Q: The target is glutathione peroxidase from Auxenochlorella protothecoides: MAAYRGKVLLVVNVASQCGYTKTNYEALQSLYMRYAGYGLEILAFPCNQFGGQEPGSLAEIAAWAATTYHVTFPLMDKVDVNGPGETPLFAWLKAHTPGGPPADVDWNFNKFLVDKWGVPRKRYASAVDYPLLEMDVYSELVRTA

The starting antibody Fv, numbered sequentially along each chain, is: VH: QVQLVQSGAEVKKPGASVKVSCKASGYTITSGALHWVRQAPGQGLEWIGKIVPKFDFTHFNQKFEDRATLTVDRSTSTVYMELSSLRSEDTAVYYCAKDDIVGIDYWGQGTTVTVSS VL: DIQMTQSPSSLSASVGDRVTITCRTSGNVYPFLAWYQQKPGKAPKLLIYNVDSLEDAVPSRFSGSGSGTDYTLTISSLQPEDFATYYCQHHSLNTYTFGGGTKVEIK

Folding the sequences together gives this model.
């Protein structure tokens, strides 16, 4: 992701029909509204591998997210995040994010925090702990080495 | 040097609208957010809402959601707050304030809005 | 939304006194809690951000502490110029809330 050099990234597999959908989209949009001007990018990848909860086309999903949660961060191409067809980005994130042995994405709305130097720093499960997530994003945005 | 200069005092009748300007200088207006905060006589600070000029995003205190509008003119580096359907309890000093990544660090001088019959 | 209770609403103290102002929140806001000073007729001024970080040019007699739901502003030795109203403020989910204020009067 050379285009995102110097940016802090949250890379997220998303779904429109999940019990976690509302809390995650609200949290992600709130973070983007506060921190996009300071160098946060949020890359949301629709993924249908968990419960079939993202069946639509990208165009349908993007229109729905913009209408329902007023999303303004980019929705990326639909991808697989596990298995033989997994996208290289998620394979790399799973292999290089610290905090334990590499593990497959276990449900919708796993999040990967990548620092300004392109180093994965932390991985988050589906449930949102907003103060923790915001603190981690803020800390990476202000860190200078 | 960051500076926020607000338009002058306003006197309005109940039911009217008011539009307060906030002209920013000393930074690029698209590099953060601008807040509006009011203070009624003898009362505390009350957050009205914010605008993110880079994206034209607005977010409001629920109390003001249906009456407040925030807009930006990037060519003049000016943000506007409009409050409609004014009531006597809207009498207050209205501040614009700049958000940086650590908090709300620079404030305008305030604009007194008086709503009386 | 997260509620804030700031106490006391007012206090009187002498020059040189140690003054403590508290702010309690209905949910965890760490570390995004700030303190502002406002003198009569003036705009508020940021004193402390992120619980305990002093803004530039703020005297070292001001300090902040706290975690979770309980936060404190301390003035270690009150000076005549510290007559003001003090506000805590937090944000969460892009929503900003000020405490009710504490008016500090010099005896």

A: Every structure and binding effect described here, however believable, is predicted rather than measured.

Q: What happens with VH Phe57Ile and VH Ile101Val together?

A: The mutant ranks far lower than the start. VH Phe57 lies against target Tyr32, Met33 and Thr72, while VH Ile101, in CDR-H3, nestles among target Tyr35, Tyr38, Tyr138, Leu141 and Val142. Smaller side chains probably fill these hydrophobic patches less well, but the mutant has no reliable pose and neither change is isolated.

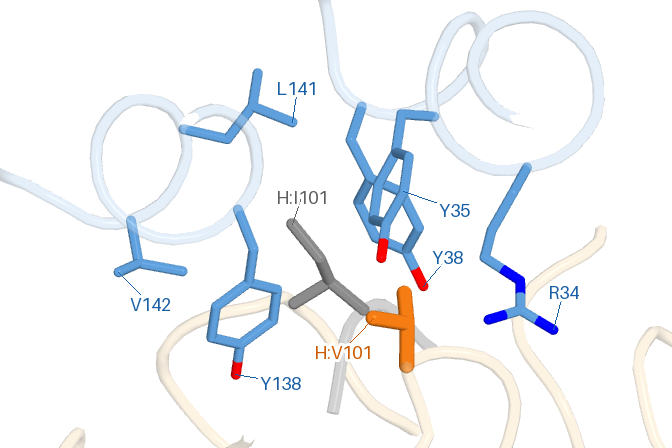
VH Ile101Val, with the old side chain gray, the new one orange, and target residues including Tyr35, Tyr38 and Tyr138 blue. Here and below, any dashes link polar atoms that lie close in one sampled model; a bond that most other predictions lack is treated as absent in the text.

Q: What about VL Phe32Ser?

A: Computed binding goes down sharply. The original CDR-L1 ring covers Glu134, Met135 and Tyr138 on a target helix. Small, polar serine presumably cannot replace that surface, and no convincing complex emerges.

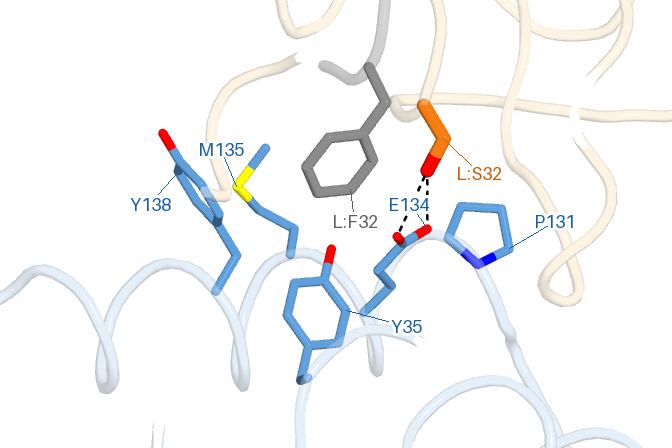
VL Phe32Ser beside target Glu134, Met135 and Tyr138.

Q: And VH Ile101Asn with VL Asn94Tyr?

A: This pair comes out far behind in the prediction, with no dependable pose. Asparagine brings a polar amide to isoleucine's hydrophobic site, while tyrosine adds bulk where VL Asn94 meets target Ser30. Either could be responsible.

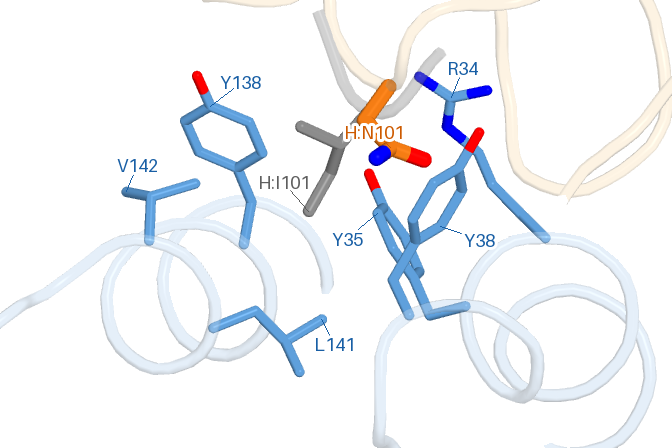
VH Ile101Asn, overlaid on the earlier pose, among target Tyr35, Tyr38 and Tyr138.

Q: How does VL Asn94Lys fare?

A: It ranks much lower and cannot be placed with confidence. The original CDR-L3 asparagine touches target Ser30, a helical turn from target Arg34, which already has VH Lys50 nearby. Another positive charge there may be repelled.

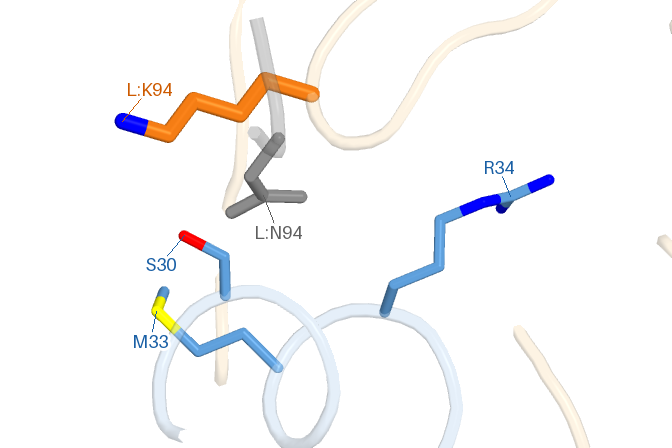
VL Asn94Lys near target Ser30, Met33 and Arg34.

Q: What do VL Ser92Ala and VL Leu93Gln do?

A: Computed binding is about level, so the start remains the current lead. VL Leu93 rests on target Tyr130, whereas glutamine only grazes target Arg34 and Glu134. VL position 92 stays peripheral. The salt bridge from VH Asp99 to target Arg34 disappears, but new contacts may compensate, including VL Asn50 against target Tyr138.

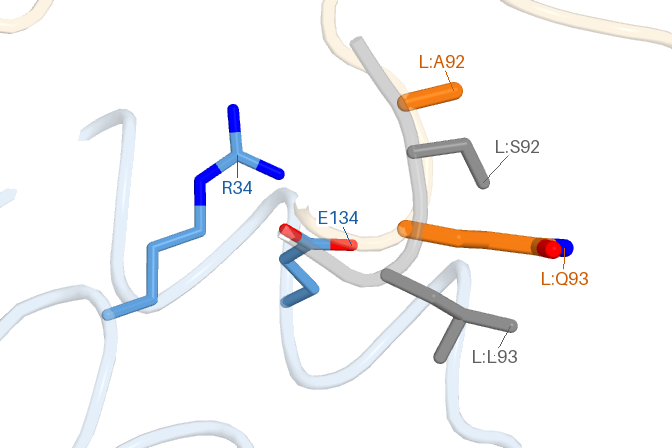
VL Leu93Gln and Ser92Ala near target Arg34 and Glu134, with the old binder overlaid on the new pose.

Q: What about VH Ser31Gly with VH Val52Arg?

A: The mutant ranks lower. VH Val52 hardly reaches target Met33, while arginine hydrogen-bonds to the backbone of target Met33, Arg34 and Ala36. Glycine, like the serine before it, makes only glancing contact. The pose shifts, and CDR-H3 loses its salt bridge and some backbone hydrogen bonds, so accommodating arginine may cost more than it returns.

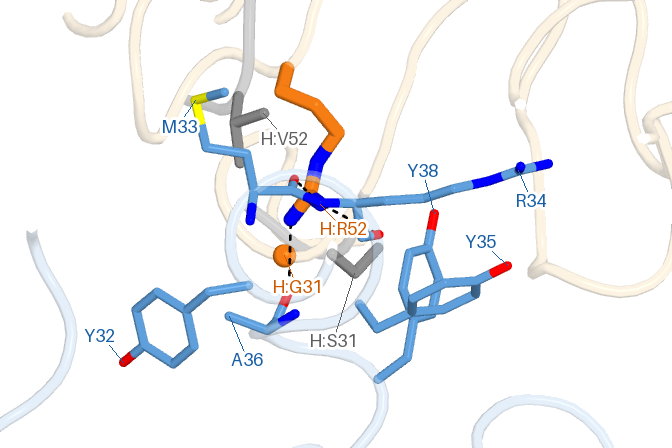
VH Val52Arg and Ser31Gly with target Met33, Arg34, Ala36 and Tyr38.

Q: And VH Phe57Tyr with VL Ser92Gly?

A: This mutant comes out ahead in the prediction and becomes the current lead. The CDR-H2 tyrosine keeps target Met33 but gives up target Tyr32 and Thr72, while nearby VH Phe55 picks up target Met33 and Thr72. The glycine only skims target Glu134, and VL Pro31 gains target Tyr138. Redistributed packing may outweigh the loss of some backbone hydrogen bonds to target Tyr38, though neither change can be credited alone.

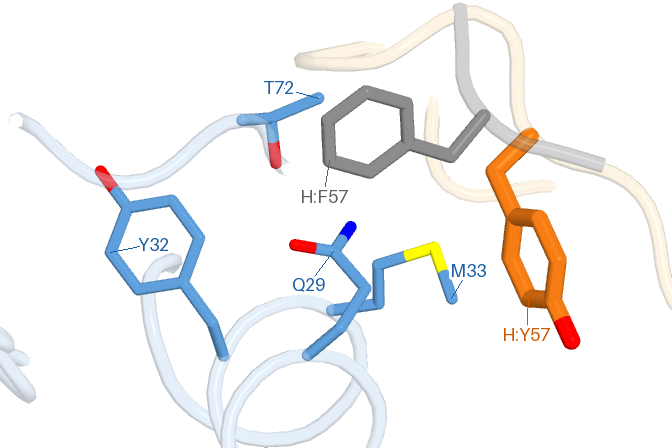
VH Phe57Tyr beside target Tyr32, Met33 and Thr72.

Q: From there, what does VH Tyr57Asp do?

A: Computed binding drops steeply. Aspartate still touches target Met33, but a short, charged group is probably a poor substitute for a ring against methionine. VH Asp99 and Ile101 also lose their polar links to target Arg34.

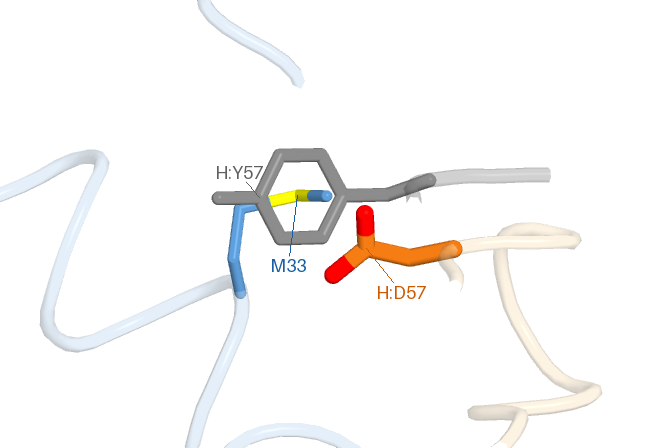
VH Tyr57Asp next to target Met33.

Q: How about VH Ile101Pro?

A: It ranks far below the current lead. Proline retains target Tyr38 and Tyr138 but loses target Tyr35, Leu141 and Val142, along with the backbone hydrogen bond to target Arg34. Its compact ring likely underfills the pocket and constrains the loop.

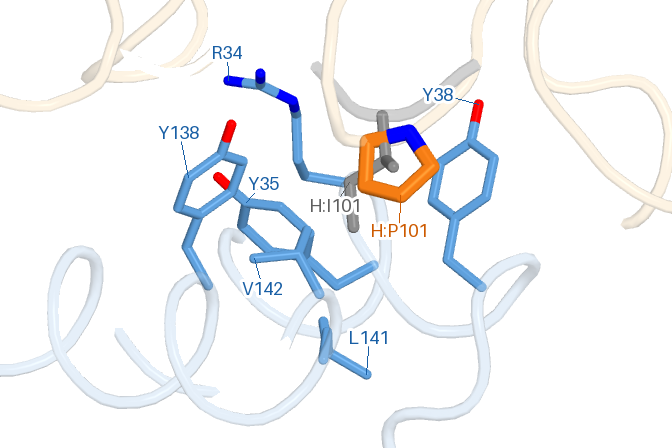
VH Ile101Pro among target Tyr35, Tyr38, Tyr138, Leu141 and Val142.

Q: What comes of VH Gly32Lys?

A: Computed binding goes up, making this the current lead. Glycine in CDR-H1 scarcely reaches target Tyr38, whereas lysine lies against it. Lysine's long hydrocarbon stem and charged tip can both suit an aromatic ring, which plausibly explains the gain even though VH Phe55 leaves target Ala36.

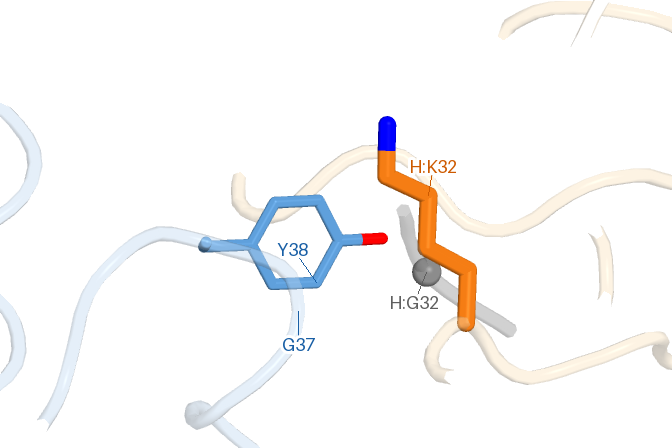
VH Gly32Lys beside target Gly37 and Tyr38.

Q: And VH Ile101Tyr?

A: It falls far behind in the prediction, without a trustworthy pose. Tyrosine may be too bulky for the pocket around target Tyr35, Tyr38 and Tyr138. Together with the other changes here, this suggests that isoleucine's shape matters as well as its hydrophobicity.

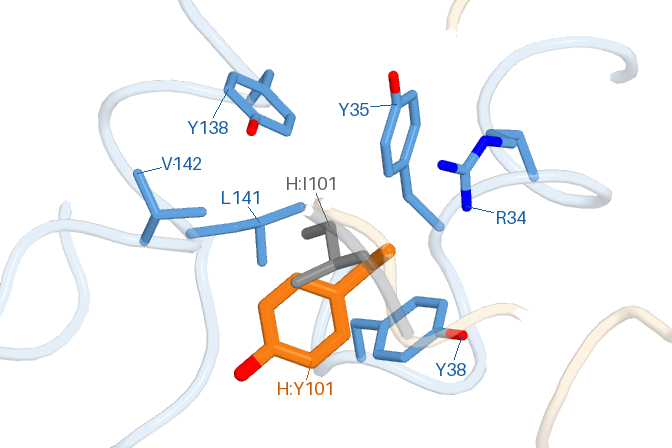
VH Ile101Tyr, overlaid on the earlier pose, among target Tyr35, Tyr38 and Tyr138.

Q: What about VH Asp100Ser with VL Asn94Glu?

A: The pair ranks higher, and both changes join the current lead. VH Asp100 only brushes target Tyr38, and serine brushes target Arg34 as well. VL Asn94 has no consistent contact by now, while glutamate lightly touches target Ser30 and Arg34. A negative charge near that arginine could help, consistent with lysine's poor showing, but such faint contacts do not settle the cause.

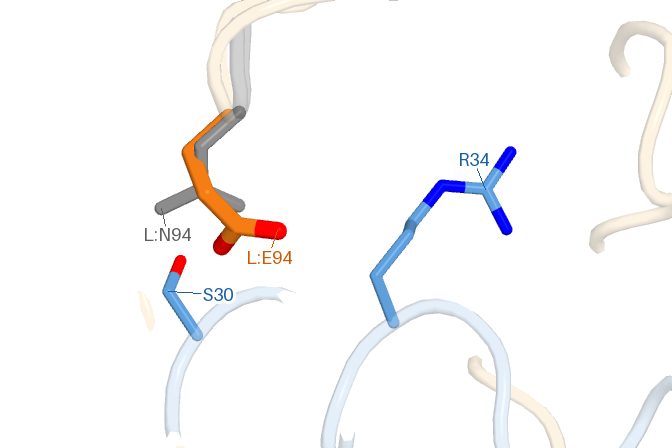
VL Asn94Glu near target Ser30 and Arg34.

Q: How do VH Tyr57Gln and VL Pro31Asn fare?

A: Computed binding goes down. Glutamine still meets target Met33, though without an aromatic face. VL Pro31 sits against target Met135 and Tyr138, whereas asparagine only skirts target Tyr138 and Ser139. New packing by VL Tyr30 on target Pro131 and Met135 apparently does not make up the difference.

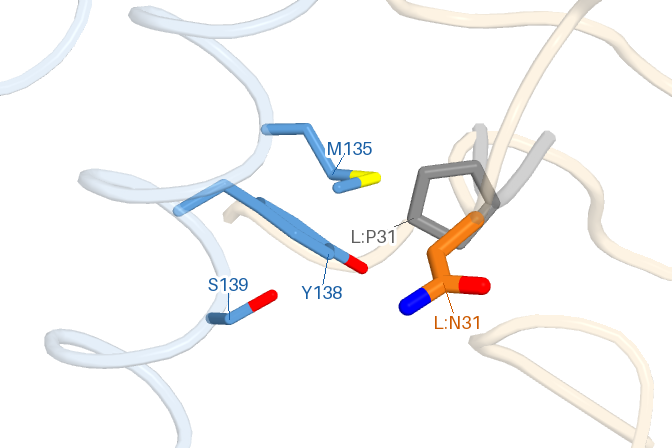
VL Pro31Asn beside target Met135, Tyr138 and Ser139.

Q: What does VL Glu94Tyr do?

A: It ranks lower than the current lead. Tyrosine reaches target Glu26, but the negative charge near target Arg34 is gone. VL Pro31 also loses target Tyr138, and VL Leu93 loses target Pro131. Either the missing charge or the disturbed packing could account for the decline.

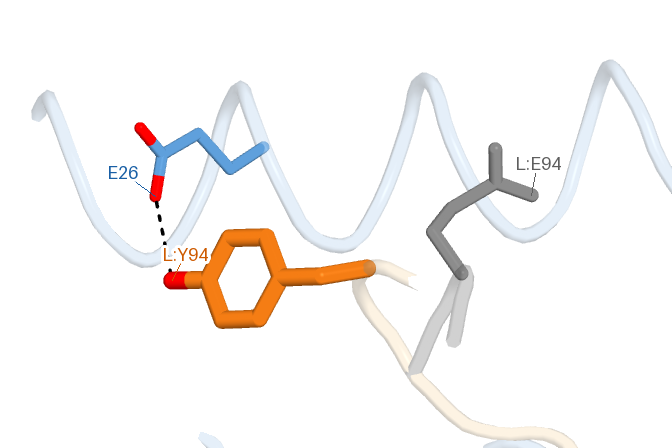
VL Glu94Tyr near target Glu26, with the old binder overlaid on the new pose.

Q: And VH Tyr57Phe with VL Pro31Asp?

A: This mutant comes out behind in the prediction. Phenylalanine keeps target Met33, but aspartate gives up proline's close fit against target Met135 and Tyr138, and VL Leu93 leaves target Tyr130. The resemblance to the VL Pro31Asn mutant suggests proline matters, although both mutants also change VH Tyr57.

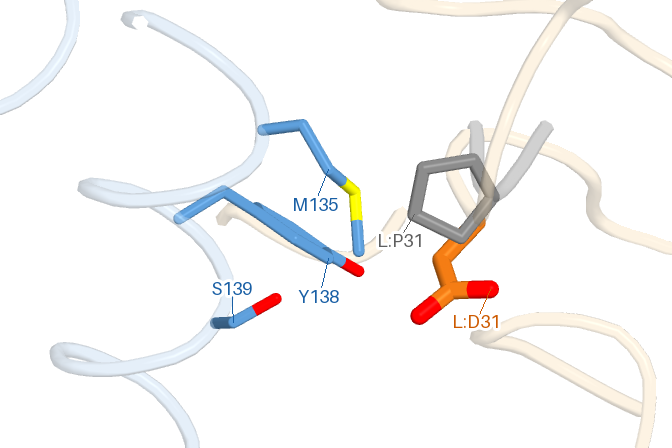
VL Pro31Asp beside target Met135, Tyr138 and Ser139.

Q: Which design is best overall?

A: The one carrying VH Gly32Lys, Phe57Tyr and Asp100Ser with VL Ser92Gly and Asn94Glu. It ranks far higher than the start, and its interface is confidently predicted.

Its sequence is: VH: QVQLVQSGAEVKKPGASVKVSCKASGYTITSKALHWVRQAPGQGLEWIGKIVPKFDYTHFNQKFEDRATLTVDRSTSTVYMELSSLRSEDTAVYYCAKDSIVGIDYWGQGTTVTVSS VL: DIQMTQSPSSLSASVGDRVTITCRTSGNVYPFLAWYQQKPGKAPKLLIYNVDSLEDAVPSRFSGSGSGTDYTLTISSLQPEDFATYYCQHHGLETYTFGGGTKVEIK

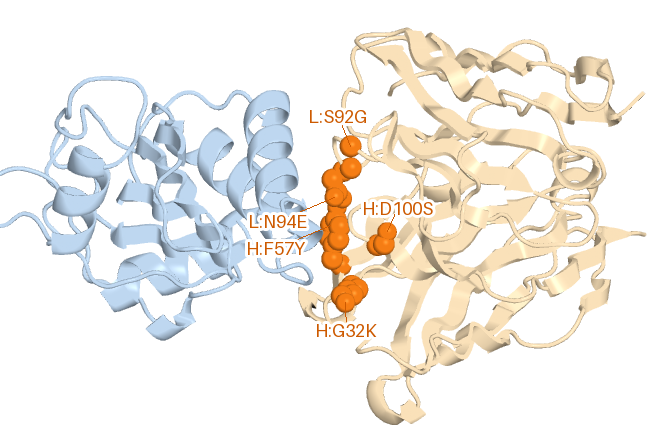
The whole final complex, with the target pale blue, the binder pale orange and the changed side chains as orange spheres.

Q: What does this target want from a binder?

A: The predictions favor closely fitted hydrophobic contacts: isoleucine at VH 101 in the target's tyrosine-rich pocket, and phenylalanine at VL 32, probably helped by proline at VL 31, against target Met135 and Tyr138. They also favor aromatic rings around target Met33, supplied by VH Phe55 and Tyr57, and lysine at VH 32 along target Tyr38. Acidic neighbors appear to suit target Arg34, with VH Asp99 forming a salt bridge and VL Glu94 nearby.

They disfavor reshaping VH Ile101, shrinking VL Phe32 to serine, placing aspartate at VH 57, and putting lysine or tyrosine at VL 94. Polar replacements for VL Pro31 and arginine at VH 52 also look unfavorable, though that evidence comes only from paired changes.